The binder covered a patch formed by two helical stretches and their neighboring loops on the Transposase IS200 like protein from Salinivirgaceae. This surface offered hydrophobic side chains, several charged ones and exposed backbone groups. The binder was a nanobody (VHH) of 113 residues. Every structure and outcome described here came from computational prediction, and none was measured in a laboratory.

Target sequence: MNIQTQSIYHIIFSTLNDENTLVKNGQRVLFKYIWEHLKNKNCELLRINGTANHLHLAVNISPIIPLDALIKDIKQSSTDFIGESHLFPTFAGWQDGYTAFTHSFKEKKELIDYIKKQEEYHQKSTFEEEISQLIKMHGLA

Starting nanobody: EVQLVESGGGVVQPGGSLRLSCVASRINFSGTVMAWYRQTPGNQRDWLATIYFLNYTNYADSVKGRFTVSRDNAKNTVYLQMNSLRPEDTALYYCRDVFKKYWGQGTLVTVSS

Predicted complex (target, then binder):
């Protein structure tokens, strides 16, 4: 029997001190870098989006990689890329910590749609308000 | 394995122009990020410009407005157009594949009267 898994995570993390360092025009470059990085780790990036101070990822993770190790690896690898390519001149690193929630396959489309609409969402809500809502929705508060 | 070959260097008078080329041996050139650096003897390599996919670019303040980076994905080539050259632009110029962290061998530019 082949290994068959669906381990969908919604992963969220922000820039150091939530600073607005991810200028819009460079974001797609960062997203492509992270996509390639995850593909090389046998993880499927279902969607990535973000604002100037935080990212949302929907990832189907490999069953052999601990979630914490994957997130730390994404943060380290993207930090090195940003510095070496000079993508974001004011970037000072990622904030310690992250928020992550599991999703079922049937929730996948709704999750992807939510992530696509980050600019629209943040016309009405701050990042702090978003995290508070998600923590409450997922039973952590 | 990635090989990078810079060319187009030479001797030019102050105020002149040169166009450098960097040809990359790479399967997916359109999906990589390329940068130009320069180095004078005894110093580390200075970043000059980066070209990302979708022709997005960033420049160091020292060359902004005078240098333009561009790419031709069909020829696996990145260019550095250098205008209004000054004696302090004299250096060995390198291209780099940022994703694969490879360097070319460099092409010498000399700006002198």
């Amino acid at each position: 029997m082949n290994i068959q898994t669906q381990s969908i995570y919604h992963i969220i993390f922000s820039t150091l001190n939530d600073e607005n360092t991810l200028v819009k025009n460079g974001q797609r470059v960062l997203f492509k870098y992270i996509w390639e990085h995850l593909k090389n780790k046998n993880c499927e990036l279902l969607r990535i989006n973000g604002t100037a101070n935080h990212l949302h990822l929907a990832v189907n993770i490999s069953p052999i990689i601990p979630l914490d190790a994957l997130i730390k690896d994404i943060k380290q690898s993207s930090t090195d890329f940003i510095g070496e390519s000079h993508l974001f001149p004011t970037f000072a690193g990622w904030q310690d910590g992250y928020t992550a929630f599991t999703h079922s396959f049937k929730e996948k489309k709704e999750l992807i749609d939510y992530i696509k609409k980050q600019e629209e969402y943040h016309q009405k809500s701050t990042f702090e308000e978003e995290i508070s809502q998600l923590i409450k929705m997922h039973g952590l508060a | 394995e990635v090989q990078l070959v810079e060319s187009g260097g030479g001797v030019v008078q102050p105020g002149g122009s040169l166009r450098l080329s960097c040809v990359a041996s790479r399967i997916n050139f359109s999906g990589t990020v390329m940068a130009w650096y320069r180095q004078t003897p005894g110093n580390q390599r200075d970043w000059l410009a980066t070209i990302y996919f979708l022709n997005y670019t960033n420049y160091a303040d020292s060359v902004k407005g005078r240098f333009t980076v561009s790419r031709d994905n069909a020829k696996n080539t990145v260019y550095l157009q250098m205008n209004s050259l000054r004696p302090e632009d004299t250096a060995l110029y390198y291209c780099r594949d940022v994703f694969k962290k490879y360097w070319g061998q460099g092409t010498l530019v000399t700006v002198s009267s």

Numbering runs sequentially along each chain and follows no antibody scheme. At the start, the nanobody's CDR2 loop lay across target Asn25, Gly26, Arg28, Val29, Lys32 and Ser85 through Leu87, while CDR1 and CDR3 met at target Phe81. CDR3 also reached target Tyr33, Glu84 and Ser85. All mutations were in the nanobody, and each candidate was compared with its parent, the best design up to that point.

When p.Thr50Ile was tried, predicted binding dropped sharply. Thr50 in CDR2 had formed a hydrogen bond with the backbone of target Ser85. Isoleucine is similarly branched but has no hydroxyl, so losing that bond was a plausible cause. The candidate could not be placed reliably on the target, and the parent stayed.

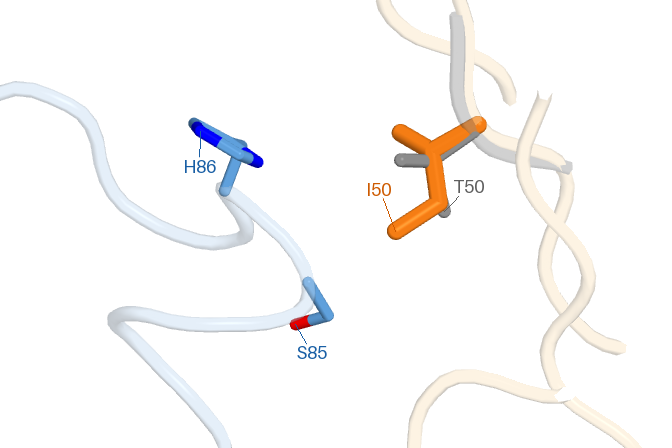
p.Thr50Ile overlaid on the parent's pose near target Ser85 and His86, with the old side chain gray, the new one orange and target residues blue. Each close-up shows one of several predicted models, with close polar atoms joined by dashes; the description keeps to bonds found in a majority of the models.

With p.Tyr52Asn, the modelled association seemed to deteriorate. Tyr52 in CDR2 had rested against target Val29, Ser85 and Leu87 and hydrogen-bonded to the backbone of Ser85 and His86. Asparagine kept only the Val29 contact, and nearby binder residues Thr50 and Asn58 lost hydrogen bonds too. The small amide probably could not replace the ring's broad surface, and it was rejected.

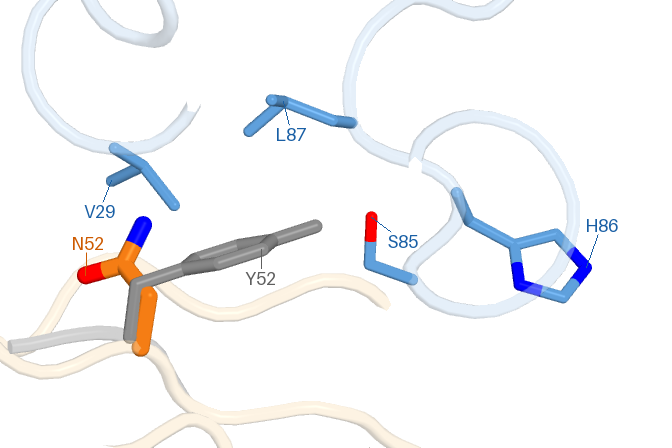
p.Tyr52Asn with target Val29, Ser85, His86 and Leu87.

Introducing p.Val98His gave no real shift in predicted binding. Val98 in CDR3 had touched target Glu84 and Ser85, and the larger histidine also reached Phe81. Binder Phe99 gained contacts, while Asn58 lost its hydrogen bond to target Leu87. These changes may have offset each other, and valine remained.

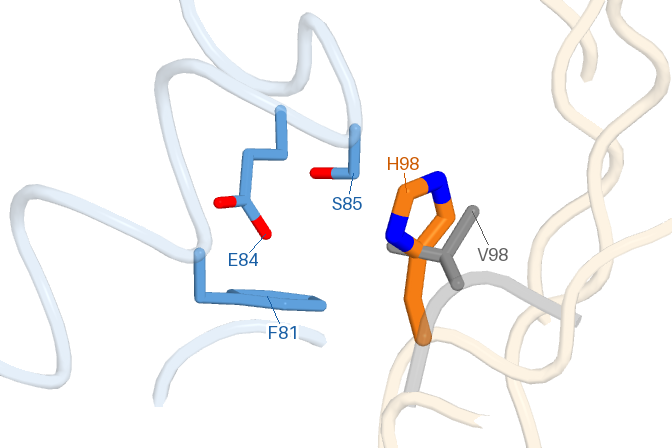
p.Val98His with target Phe81, Glu84 and Ser85.

The mutation p.Tyr52Leu was expected to weaken binding greatly. No dependable pose emerged, so leucine's contacts could not be read. It preserved hydrophobic character but offered neither the flat ring nor the hydroxyl of tyrosine, suggesting that hydrophobicity alone was insufficient here. The parent was kept.

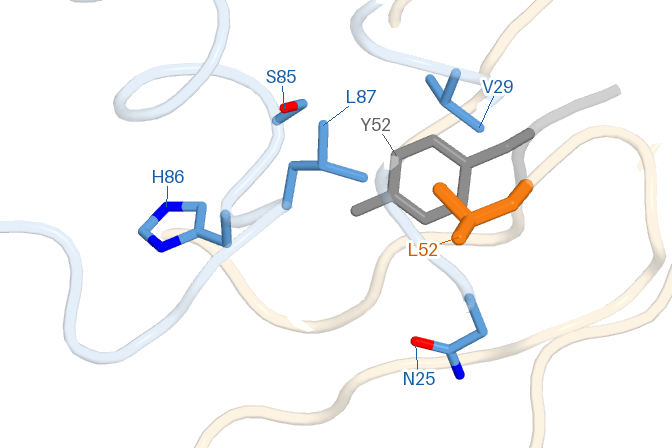
p.Tyr52Leu with target Asn25, Val29, Ser85, His86 and Leu87.

On evaluation, p.Tyr52Phe/p.Leu54Asn seemed to help predicted binding. Phe52 preserved the contacts with target Val29, Ser85 and Leu87, although tyrosine's hydrogen bonds disappeared. Position 54, also in CDR2, traded a contact with target Arg28 for a hydrogen bond to the backbone of Asn25. Neither mutation was tested alone, so the gain belonged to the pair, but the hydroxyl at 52 appeared dispensable in this setting. This candidate became the parent.

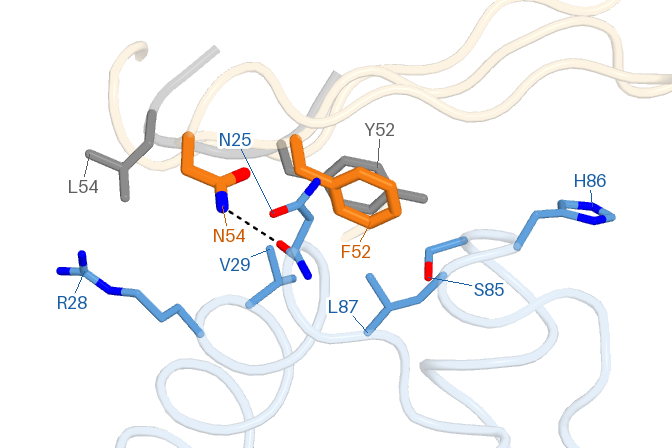
p.Tyr52Phe/p.Leu54Asn with target Asn25, Arg28, Val29 and Ser85 through Leu87.

The mutation p.Arg96Gly amounted to a neutral change for predicted binding. In the new parent, Arg96 of CDR3 formed a salt bridge with target Glu84, whereas glycine made no persistent contact. Exposed charge pairs often contribute little because water competes for both partners, which may have applied here. The parent stood.

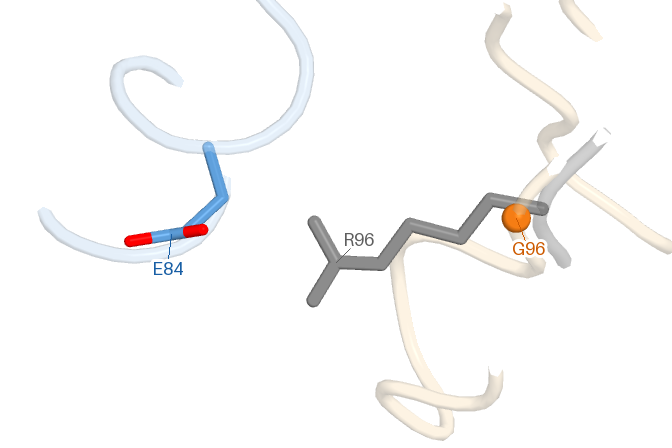
p.Arg96Gly with target Glu84.

When p.Arg96Gln was tried, binding held steady in the model. Glutamine supplied a long polar side chain without a charge, and it found no lasting partner on the target. The bridge to target Glu84 again looked expendable, but with nothing gained, arginine stayed.

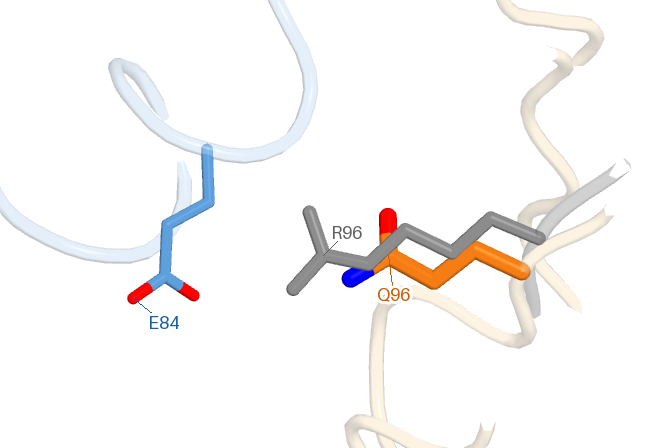
p.Arg96Gln with target Glu84.

With p.Phe53Val, the predicted association seemed to worsen. Phe53 in CDR2 had leaned on target Val29 and Lys32, whose long hydrocarbon stem can suit an aromatic neighbor. Valine held neither contact, probably because it was too short, and was discarded.

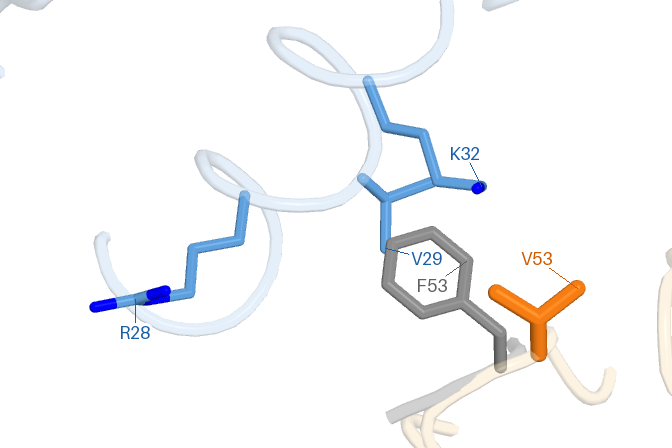
p.Phe53Val with target Arg28, Val29 and Lys32.

Introducing p.Arg96Tyr produced no appreciable change in computed binding. Tyrosine lay against target Glu84 and hydrogen-bonded to it, replacing the salt bridge. Since having no steady contact there had served equally well, this new interaction probably carried little weight. It was not adopted.

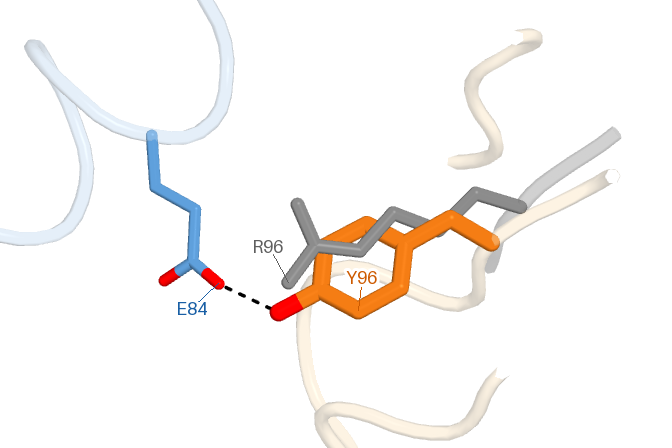
p.Arg96Tyr with target Glu84.

The pair p.Thr50Asn/p.Arg96Lys was expected to weaken binding severely. Asn50 still hydrogen-bonded to the backbone of target Ser85 but lost the close fit that threonine had against that residue in this parent. Lys96 did not maintain the bridge to target Glu84. The tolerance of position 96 made Asn50 the likelier cause, though neither mutation was isolated. If so, position 50 needed threonine's shape as well as a hydrogen bond. Both mutations were dropped.

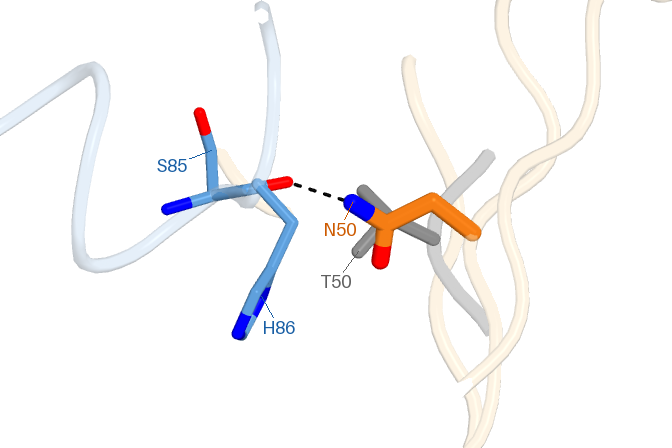
p.Thr50Asn with target Ser85 and His86.

On evaluation, p.Phe52Ile/p.Val98Gln seemed to hurt predicted binding. Ile52 kept target Leu87 but lost Val29 and Ser85. Gln98 stayed against Ser85 and formed a hydrogen bond with the backbone of Glu84. Neighboring contacts also shifted, with binder Phe53 leaving target Val29 and Lys32 for Asn25. The decline fitted a preference for a ring at 52, although glutamine could have contributed. The parent was retained.

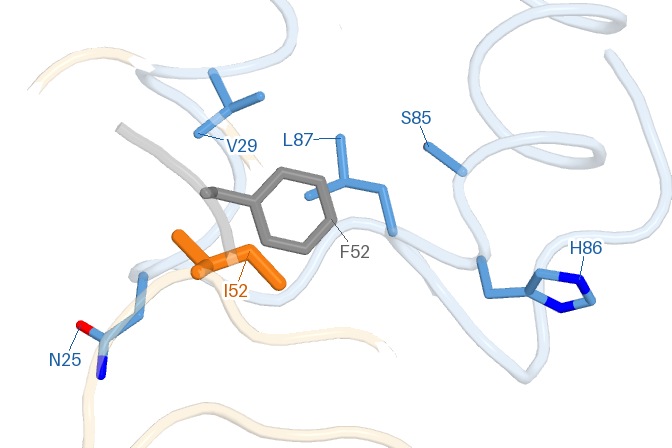
p.Phe52Ile with target Asn25, Val29, Ser85, His86 and Leu87.

The mutation p.Phe99Val amounted to an upgrade in predicted binding. Phe99 in CDR3 had touched target Tyr33, Glu36 and Phe81, while valine touched only Phe81. The contacts did not explain the gain, although a smaller side chain might have let the loop settle more comfortably. Val99 was carried forward.

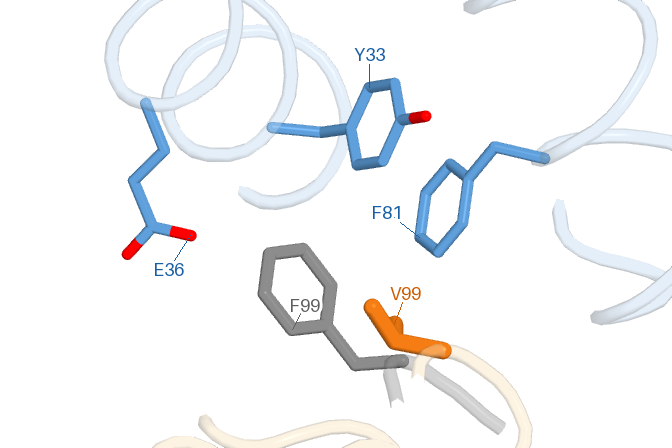
p.Phe99Val with target Tyr33, Glu36 and Phe81.

When p.Arg96Phe was tried, modelled binding stayed about level. Arg96 only grazed target Glu84 in this parent, and phenylalanine established no regular contact. There was apparently little to lose at this position, and the parent went unchanged.

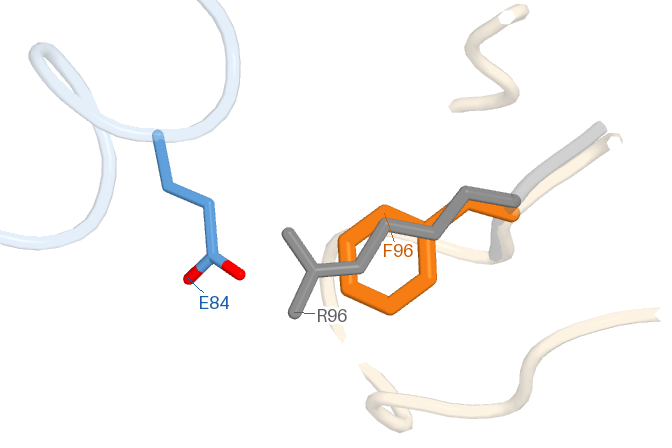
p.Arg96Phe with target Glu84.

With p.Val33Thr, the predicted association seemed to improve. Position 33 in CDR1 sat against target Phe81 both before and after, and binder Phe52 now reached Phe81 as well. Threonine is close to valine in shape, with a hydroxyl in place of one methyl group. No hydrogen bond from it to the target appeared, so the benefit may have come from a subtle adjustment around Phe81. This candidate became the parent.

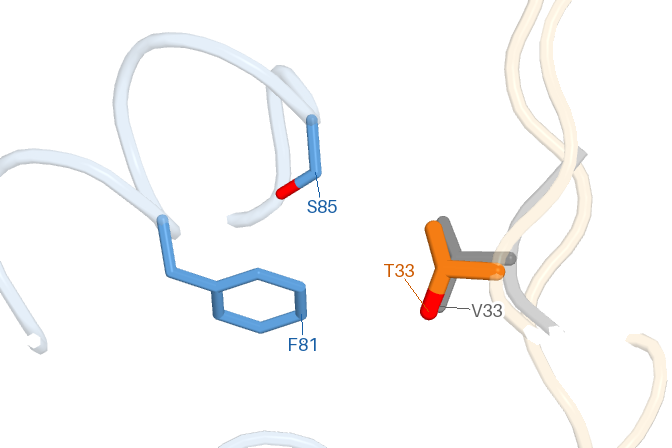
p.Val33Thr with target Phe81 and Ser85.

Introducing p.Phe53Ile brought a decline in predicted binding. Isoleucine held on to target Lys32 but lost Val29. Together with the valine result, this suggested that a branched aliphatic side chain could not span both residues as the ring did. Phenylalanine was kept.

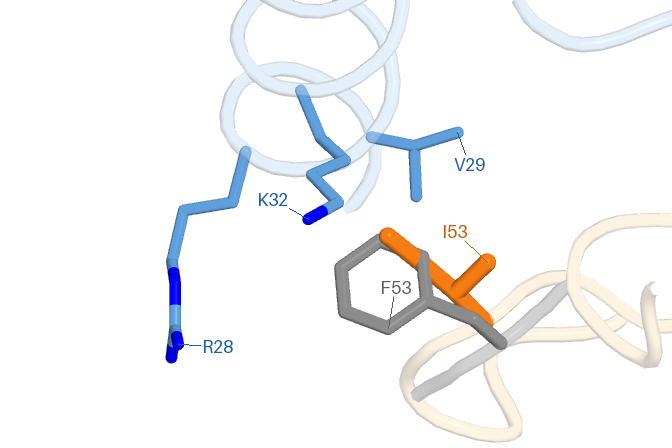
p.Phe53Ile with target Arg28, Val29 and Lys32.

The best design overall carried p.Val33Thr/p.Tyr52Phe/p.Leu54Asn/p.Phe99Val. It was predicted to bind far better than the starting nanobody, and its interface was modelled with confidence.

Best design: EVQLVESGGGVVQPGGSLRLSCVASRINFSGTTMAWYRQTPGNQRDWLATIFFNNYTNYADSVKGRFTVSRDNAKNTVYLQMNSLRPEDTALYYCRDVVKKYWGQGTLVTVSS

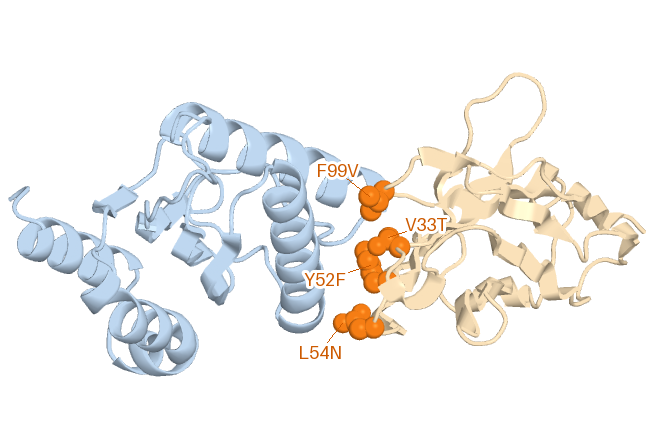
The whole final complex, with the target pale blue, the binder pale orange and side chains that differ from the start shown as orange spheres.

Taken together, the predictions favored a binder anchored by CDR2. Position 50 did best with threonine, fitted against target Ser85 and hydrogen-bonded to its backbone. Position 52 called for an aromatic ring, with phenylalanine in the best design reaching target Val29, Phe81, Ser85 and Leu87. Position 53 preferred phenylalanine across target Val29 and Lys32. Beside target Phe81, the predictions favored compact side chains, namely binder Thr33 and Val99. Binder Asn54 arrived with Phe52 but had no steady target contact in the best design, so its own value remained uncertain.

Other contacts were present but never tested by mutation. Binder Gly31 and Asn58 hydrogen-bonded to target Lys32 and to the His86 and Leu87 backbone, respectively. Binder Trp47 met target His86, Tyr56 covered target Asn25, Gly26 and Leu87, and Lys101 paired with target Glu84. Binder Arg96 also bridged to Glu84 in the best design, yet that position tolerated very different side chains, and position 98 accepted valine or histidine. The changes to avoid, according to the predictions, were replacing Thr50, exchanging the rings at 52 or 53 for smaller nonaromatic side chains, and adding bulk simply to collect more contacts.